# Shaping a nanobody against a Burkholderiales HotDog domain

The target is an acyl-CoA thioesterase-like N-terminal HotDog domain-containing protein from Burkholderiales, possibly just one domain of it. The binder is a 114-residue nanobody.

Target sequence: MSDSNYFTRMQRGLASAPAVAGLLGGVVRVADLVAGTLESDYIATRAFLNPAGQVQGGMLGAMLDDVTAMLVTATLADGEFCTTLNLNLSFLRPAQAGPLLGRARLERRGRNVCNVVGELRQDGQVVAIATAICMLVRPA

Starting nanobody: QVQLQESGGGLVQAGGSLRLSCAASGSIFSTSFVGWYRQAPGKQREFVAISKKEDGNDAGSVKGRFTISRDNAKNTVYLQMNSLEPEDTAVYYCNVRFNGLRYWGQGTQVTVSA

The target's site includes a helix end and loop at Gly22 to Gly26, strands carrying Val27 and Asp41 to Ile43, and the neighbouring Thr45 to Ala47. Gln11, Ala17 and Ala97 to Pro99 also contribute.

All structures and changes in binding here come from computation, not experiment. Numbering is sequential along each chain rather than by an antibody scheme. Each round modifies the parent sequence, the best design up to that point.

## 1. What does K52S/D58Y/R97G/L101W do?

The nanobody's Lys52 grazes the target's Gly22, and Asp58 grazes Thr45 and Arg46. Arg97 hydrogen-bonds to the Gly25 backbone and lies against Gly25, Val27 and Ile43, while Leu101 meets Gln11.

Result: Computed binding goes down sharply, and the parent stays. No reliable pose emerges. Losing the arginine side chain or crowding position 101 could be responsible, but the replacements cannot be judged separately.

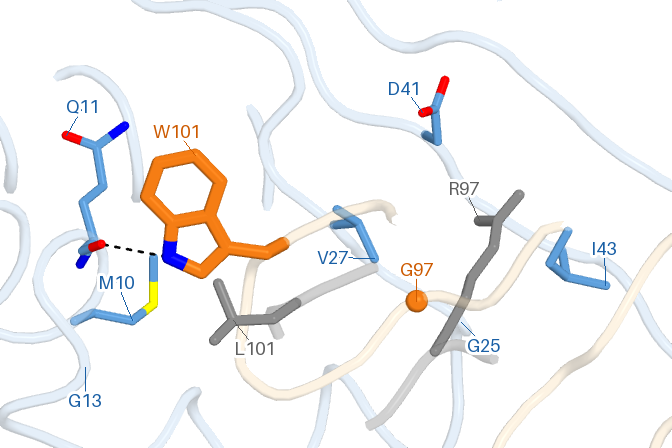
L101W and R97G near the target's Gln11, Gly25, Val27 and Ile43, with old side chains gray, new ones orange and target residues blue. Here and below, any dashes link polar atoms that lie close in one sampled model; the description keeps to bonds found in a majority of the models.

## 2. How does F33L/L101R/R102Y fare?

Phe33 in CDR1 covers the target's Leu23, Leu24, Gly25, Ile43 and Thr45. In CDR3, Leu101 touches Gln11, and Arg102 rests on Val27 and forms a salt bridge with Asp41.

Result: Computed binding goes far down, so the variant is dropped. Its placement is too uncertain to read contacts from. A smaller side chain at 33 and the loss of the charge pair at 102 are both plausible causes.

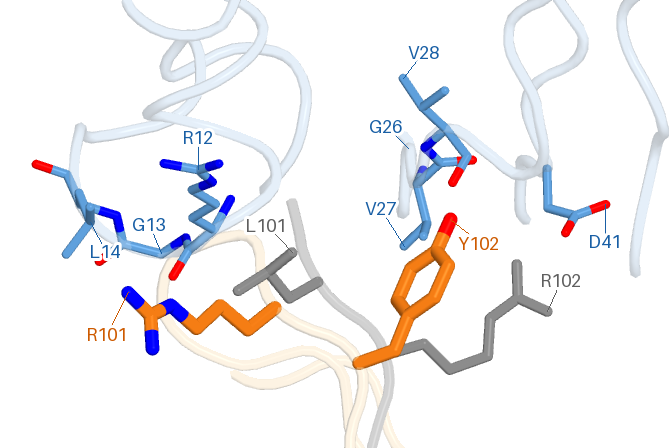
R102Y and L101R, overlaid on the parent's pose, near the target's Arg12, Val27 and Asp41.

## 3. What happens with N57V?

Asn57 in CDR2 sits against the target's Arg46.

Result: Computed binding goes up, and this becomes the parent sequence. Val57 contacts the target's Thr45, Ala97 and Gly98. The nanobody's Asp55 gains packing on Arg46 and hydrogen bonds to the Arg46 and Ala47 backbone, although Ala59 leaves Ala97. A compact nonpolar side chain probably suits these small neighbours and helps the loop settle.

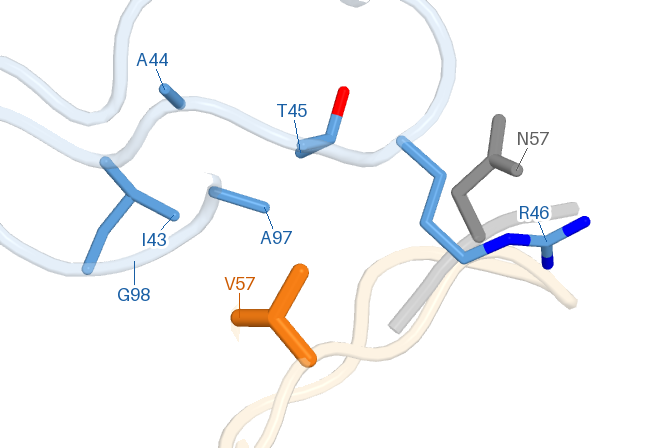
N57V, with the old binder overlaid on the new pose, among the target's Thr45, Arg46, Ala97 and Gly98.

## 4. What follows from S32A/K52Y/E54D?

Lys52 now hydrogen-bonds to the target's Gly22 backbone. Ser32 and Glu54 have no lasting target contact.

Result: Computed binding goes up, and all three replacements are carried forward. Tyr52 keeps the hydrogen bond and adds packing against Leu23 and Thr45, while Ala32 and Asp54 stay off the target. The ring's extra surface is a plausible explanation, though it is not tested alone.

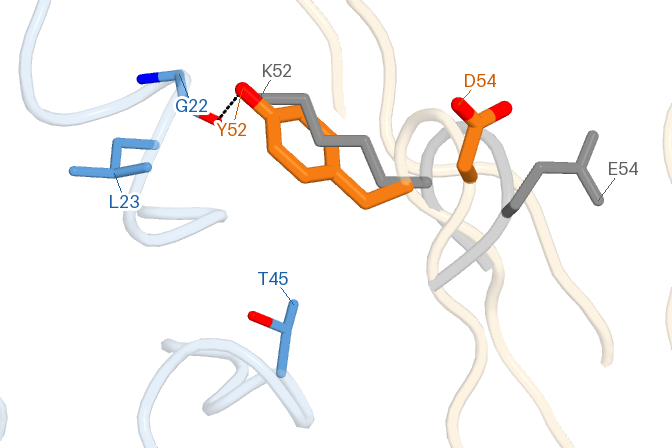
K52Y and E54D, shown with the target's Gly22, Leu23 and Thr45.

## 5. What is the effect of D55R/G56T/G100I/L101F?

Asp55 hydrogen-bonds to the target's Thr45 and the Arg46 and Ala47 backbone, and pairs with Arg46's charge. Gly56 brushes Arg46, Gly100 brushes Ala17 and Gly26 to Val28, and Leu101 meets Gln11.

Result: Computed binding goes down steeply, leaving the parent in place. The variant has no dependable pose. Arg55 may repel Arg46, and replacing glycines may strain or crowd the loops.

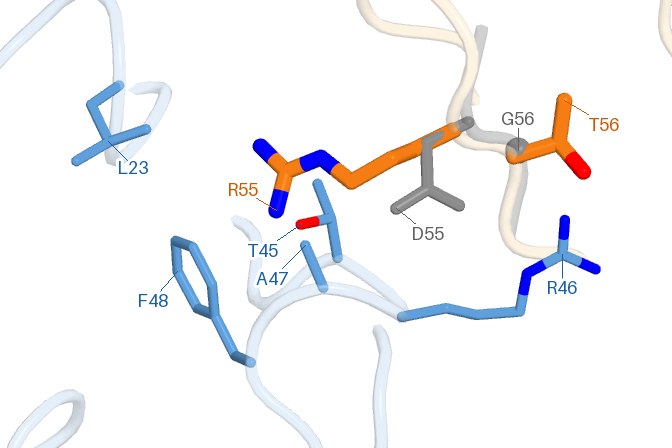
D55R and G56T, overlaid on the parent's pose, beside the target's Thr45, Arg46 and Ala47.

## 6. What does R97I do?

The nanobody's Arg97 hydrogen-bonds to the target's Gly25 backbone and leans on Val27 and Ile43.

Result: Computed binding holds about level, and Arg97 is kept. Ile97 lies against Gly25 and Val27 without the hydrogen bond. Arg102 also loses its packing on Asp41. Nonpolar contact at 97 seems able to stand in for the polar bond.

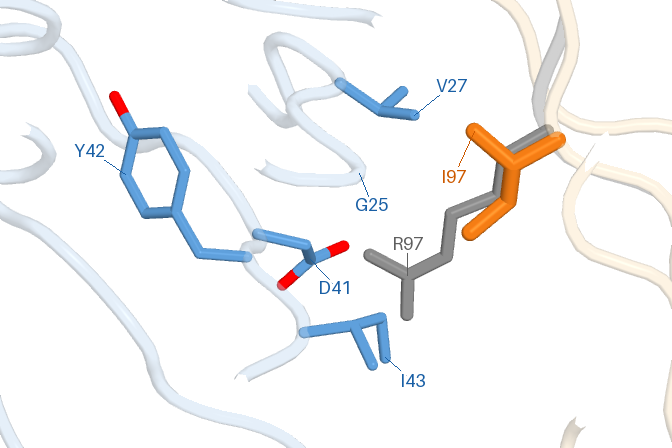
R97I near the target's Gly25, Val27, Asp41 and Ile43.

## 7. How does D55S compare?

This replacement changes only Asp55, with its hydrogen bonds along the target's Thr45 to Ala47 and its salt bridge to Arg46.

Result: There is little change in computed binding, so the parent stands. Ser55 only skims Thr45 and Arg46, and Val57 loses touch with Thr45. The aspartate's bonds apparently add little overall, perhaps because water competes for the same polar groups.

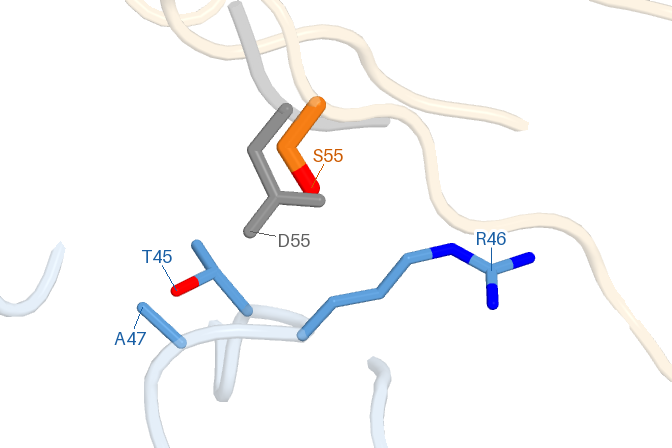
D55S beside the target's Thr45, Arg46 and Ala47.

## 8. What happens with Y52F?

Tyr52 hydrogen-bonds to the target's Gly22 backbone and contacts Leu23 and Thr45. Phenylalanine is the same ring without a hydroxyl.

Result: Computed binding is essentially unchanged, and Tyr52 remains. Phe52 retains only the Thr45 contact, while Val57 picks up packing on Gly98. The bond to Gly22 therefore looks dispensable when a ring is present.

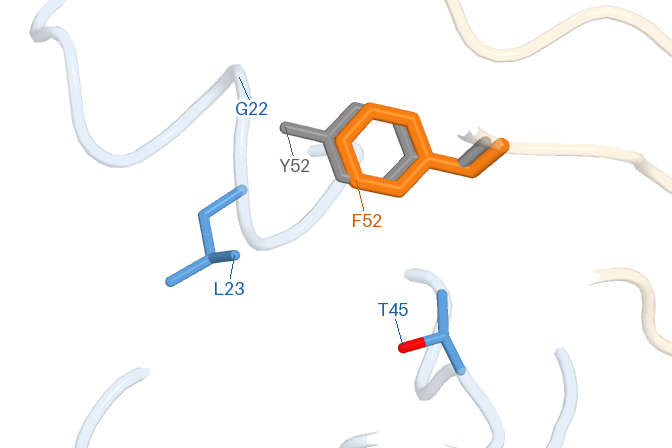
Y52F near the target's Gly22, Leu23 and Thr45.

## 9. What follows from V34A/G56K/D58Y/F98Y?

Gly56 lightly touches the target's Arg46. The nanobody's Val34, Asp58 and Phe98 make no persistent contact with the target.

Result: Computed binding goes up, and all four replacements enter the parent sequence. Lys56 still only brushes Arg46, and the others remain away from the target. The contacts do not explain the gain, which might involve loop shape.

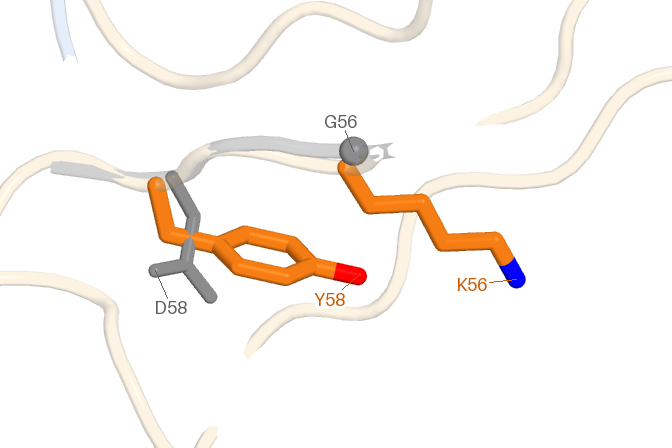
G56K and D58Y, with no target residue close enough to draw.

## 10. How does I50Q/Y52G/D55T/R102A fare?

Ile50 rests on the target's Ile43, and Tyr52 meets Gly22 and Thr45. Asp55 bonds along Thr45 to Ala47. Arg102 lies on Val27 and pairs with Asp41, close to the like-charged Arg29.

Result: Computed binding goes down heavily, and the parent is retained. Gly52 loses contact, Ala102 keeps only Val27, and Phe33 slips off Leu24. Gln50 still meets Ile43, while Thr55 touches Thr45 and hydrogen-bonds to Arg46. Losing a ring and a salt bridge, while putting a polar group against Ile43, may add up to the decline.

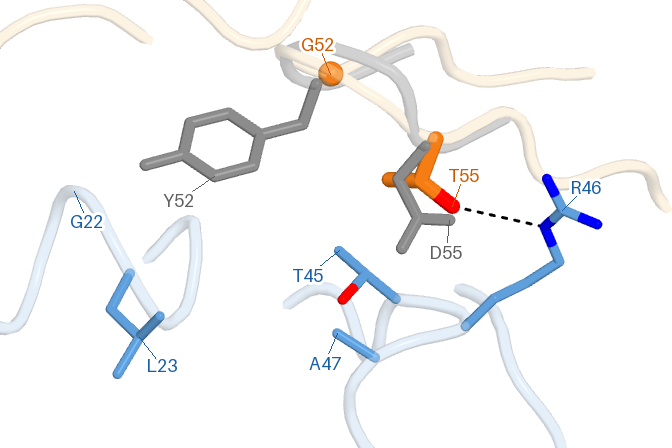
D55T and Y52G near the target's Gly22, Leu23, Thr45 and Arg46.

## 11. What does K53Y do?

Lys53 in CDR2 has no regular contact with the target.

Result: Computed binding barely moves, so Lys53 stays. Tyr53 finds no steady partner either, although the nanobody's Asn99 gains contact with Ser16. An aromatic ring probably offers little where it does not engage the target.

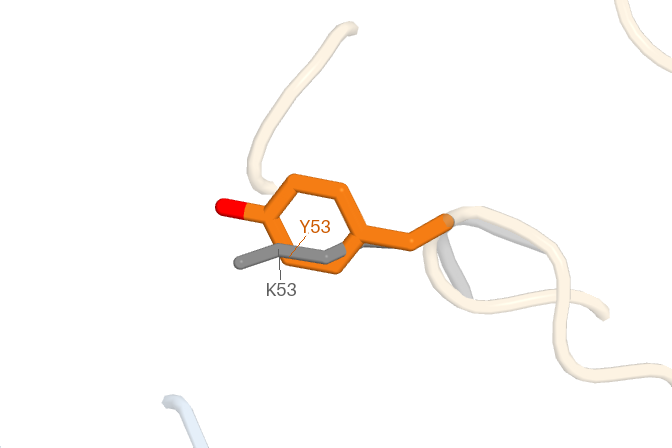
K53Y, with no target residue within drawing range.

## 12. What is the effect of D55E/L101A/R102K?

Asp55 bonds along the target's Thr45 to Ala47, Leu101 contacts Gln11, and Arg102 engages Val27 and Asp41.

Result: Computed binding goes down by a wide margin, and none of these is kept. Glu55 preserves the backbone bonds but loses the hydrogen bond to Thr45. Lys102 retains the packing and salt bridge. Ala101 leaves Gln11 and merely grazes Val27, making lost bulk there a reasonable suspect, though not an isolated cause.

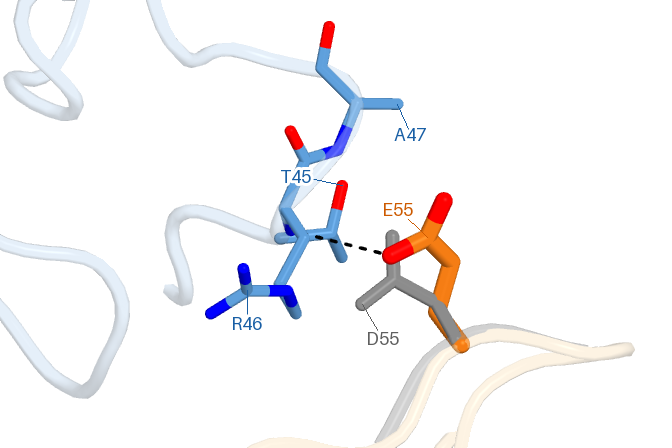
D55E beside the target's Thr45, Arg46 and Ala47.

## 13. What happens with F33V/G100M/L101S?

Phe33 spans the target's Leu23 to Gly25, Ile43 and Thr45. Gly100 skims Ala17 and Gly26 to Val28, and Leu101 meets Gln11.

Result: Computed binding goes far down, and the parent stays. Val33 reaches only Ile43, and Ser101 just brushes Gln11 and Val27. Asp55 loses hydrogen bonds to Thr45 and Ala47, and Asn99 loses its bond to Ala17. New contacts, including Met100 against Met10 and Ala17, apparently cannot make up for these losses.

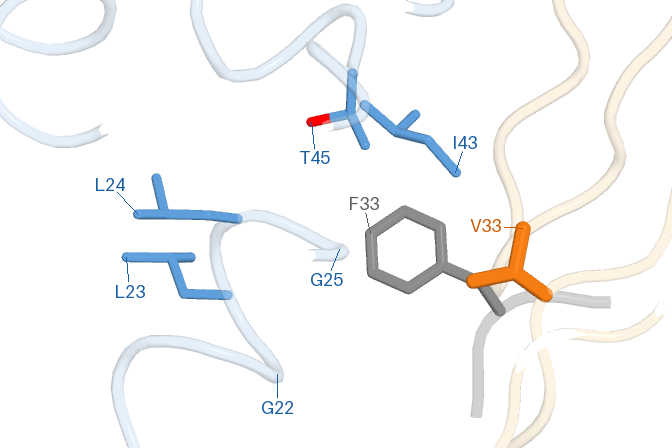
F33V facing the target's Leu23, Leu24, Gly25, Ile43 and Thr45.

## 14. How does F33L/R97I/N99S/R102K compare?

Phe33 covers the target's patch around Leu23 and Ile43. Arg97 and Asn99 hydrogen-bonds to the backbone at Gly25 and Ala17 respectively, and Arg102 pairs with Asp41.

Result: Computed binding goes down sharply, so the variant is set aside. Leu33 touches only Ile43, Ile97 only Val27, and Ser99 loses the backbone bond. Lys102 keeps the salt bridge. Since R97I alone was tolerated in an earlier parent, the reduced coverage at 33 and the lost bond at 99 are likelier causes.

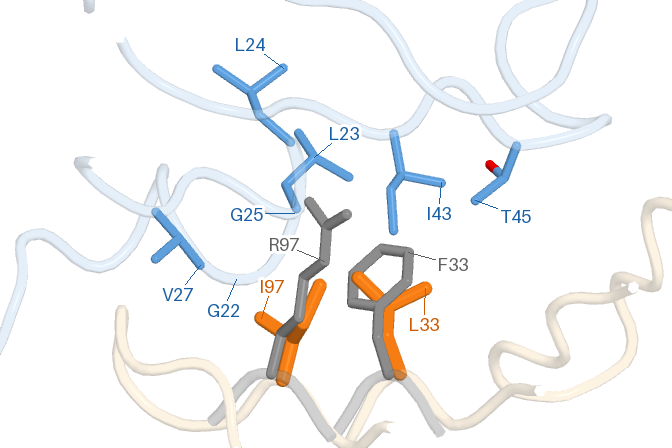
F33L and R97I near the target's Leu23, Gly25, Val27 and Ile43.

## 15. What does F33P do?

Only Phe33 changes, the residue lying across the target's Leu23, Leu24, Gly25, Ile43 and Thr45.

Result: Computed binding goes down steeply, and Phe33 stays. Pro33 contacts Ile43 alone. Asp55 gains a salt bridge with Arg46 but loses hydrogen bonds to Thr45 and Ala47. As with valine and leucine, the side chain seems unable to cover the patch, though proline may also distort the backbone.

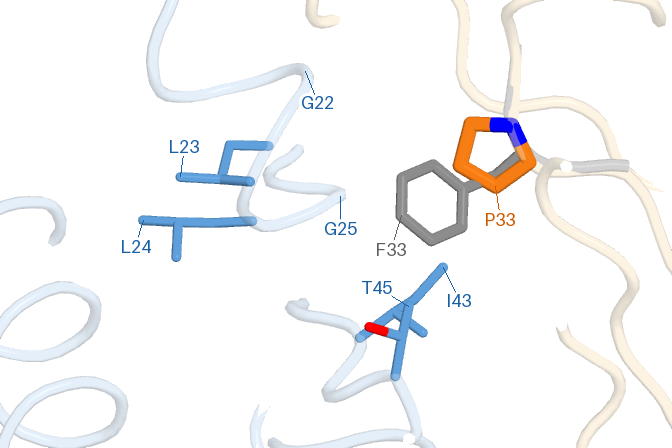
F33P facing the target's Leu23, Leu24, Gly25, Ile43 and Thr45.

## What does this target want from a binder?

The best design comes from round 9 and carries S32A/V34A/K52Y/E54D/G56K/N57V/D58Y/F98Y. Its computed binding is far above that of the start, and its interface is modelled with confidence.

Final nanobody: QVQLQESGGGLVQAGGSLRLSCAASGSIFSTAFAGWYRQAPGKQREFVAISYKDDKVYAGSVKGRFTISRDNAKNTVYLQMNSLEPEDTAVYYCNVRYNGLRYWGQGTQVTVSA

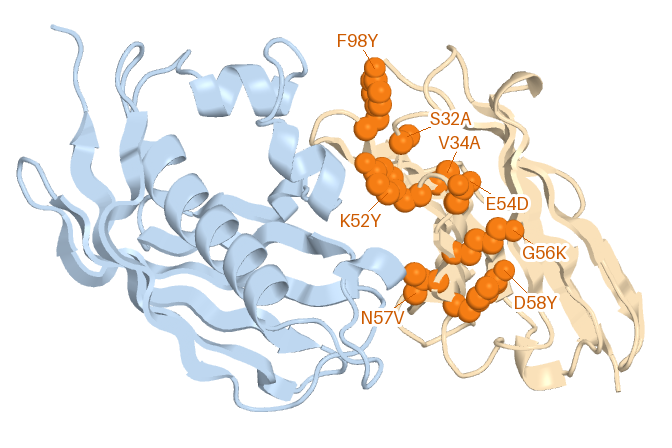
The final complex, with the target pale blue, the nanobody pale orange and side chains that differ from the start as orange spheres.

The predictions favor a broad aromatic side chain at nanobody position 33, covering the target's Leu23 to Gly25, Ile43 and Thr45. They also favor valine over asparagine at 57, near the target's Ala97, and accept either tyrosine or phenylalanine at 52 against Thr45. Phe47 on Pro99 and Ile50 on Ile43 supply further nonpolar contact.

In CDR3, the favored design keeps Asn99 bonded to the Ala17 backbone, glycine at 100, Leu101 against Gln11 and Arg102 paired with Asp41. This evidence is less direct, because these positions change only alongside others. Individual hydrogen bonds at 52, 55 and 97 appear expendable.

The predictions argue most clearly against shrinking Phe33. They also advise caution in replacing Leu101 or Arg102, even with lysine at 102, and in placing arginine at 55 beside the target's Arg46.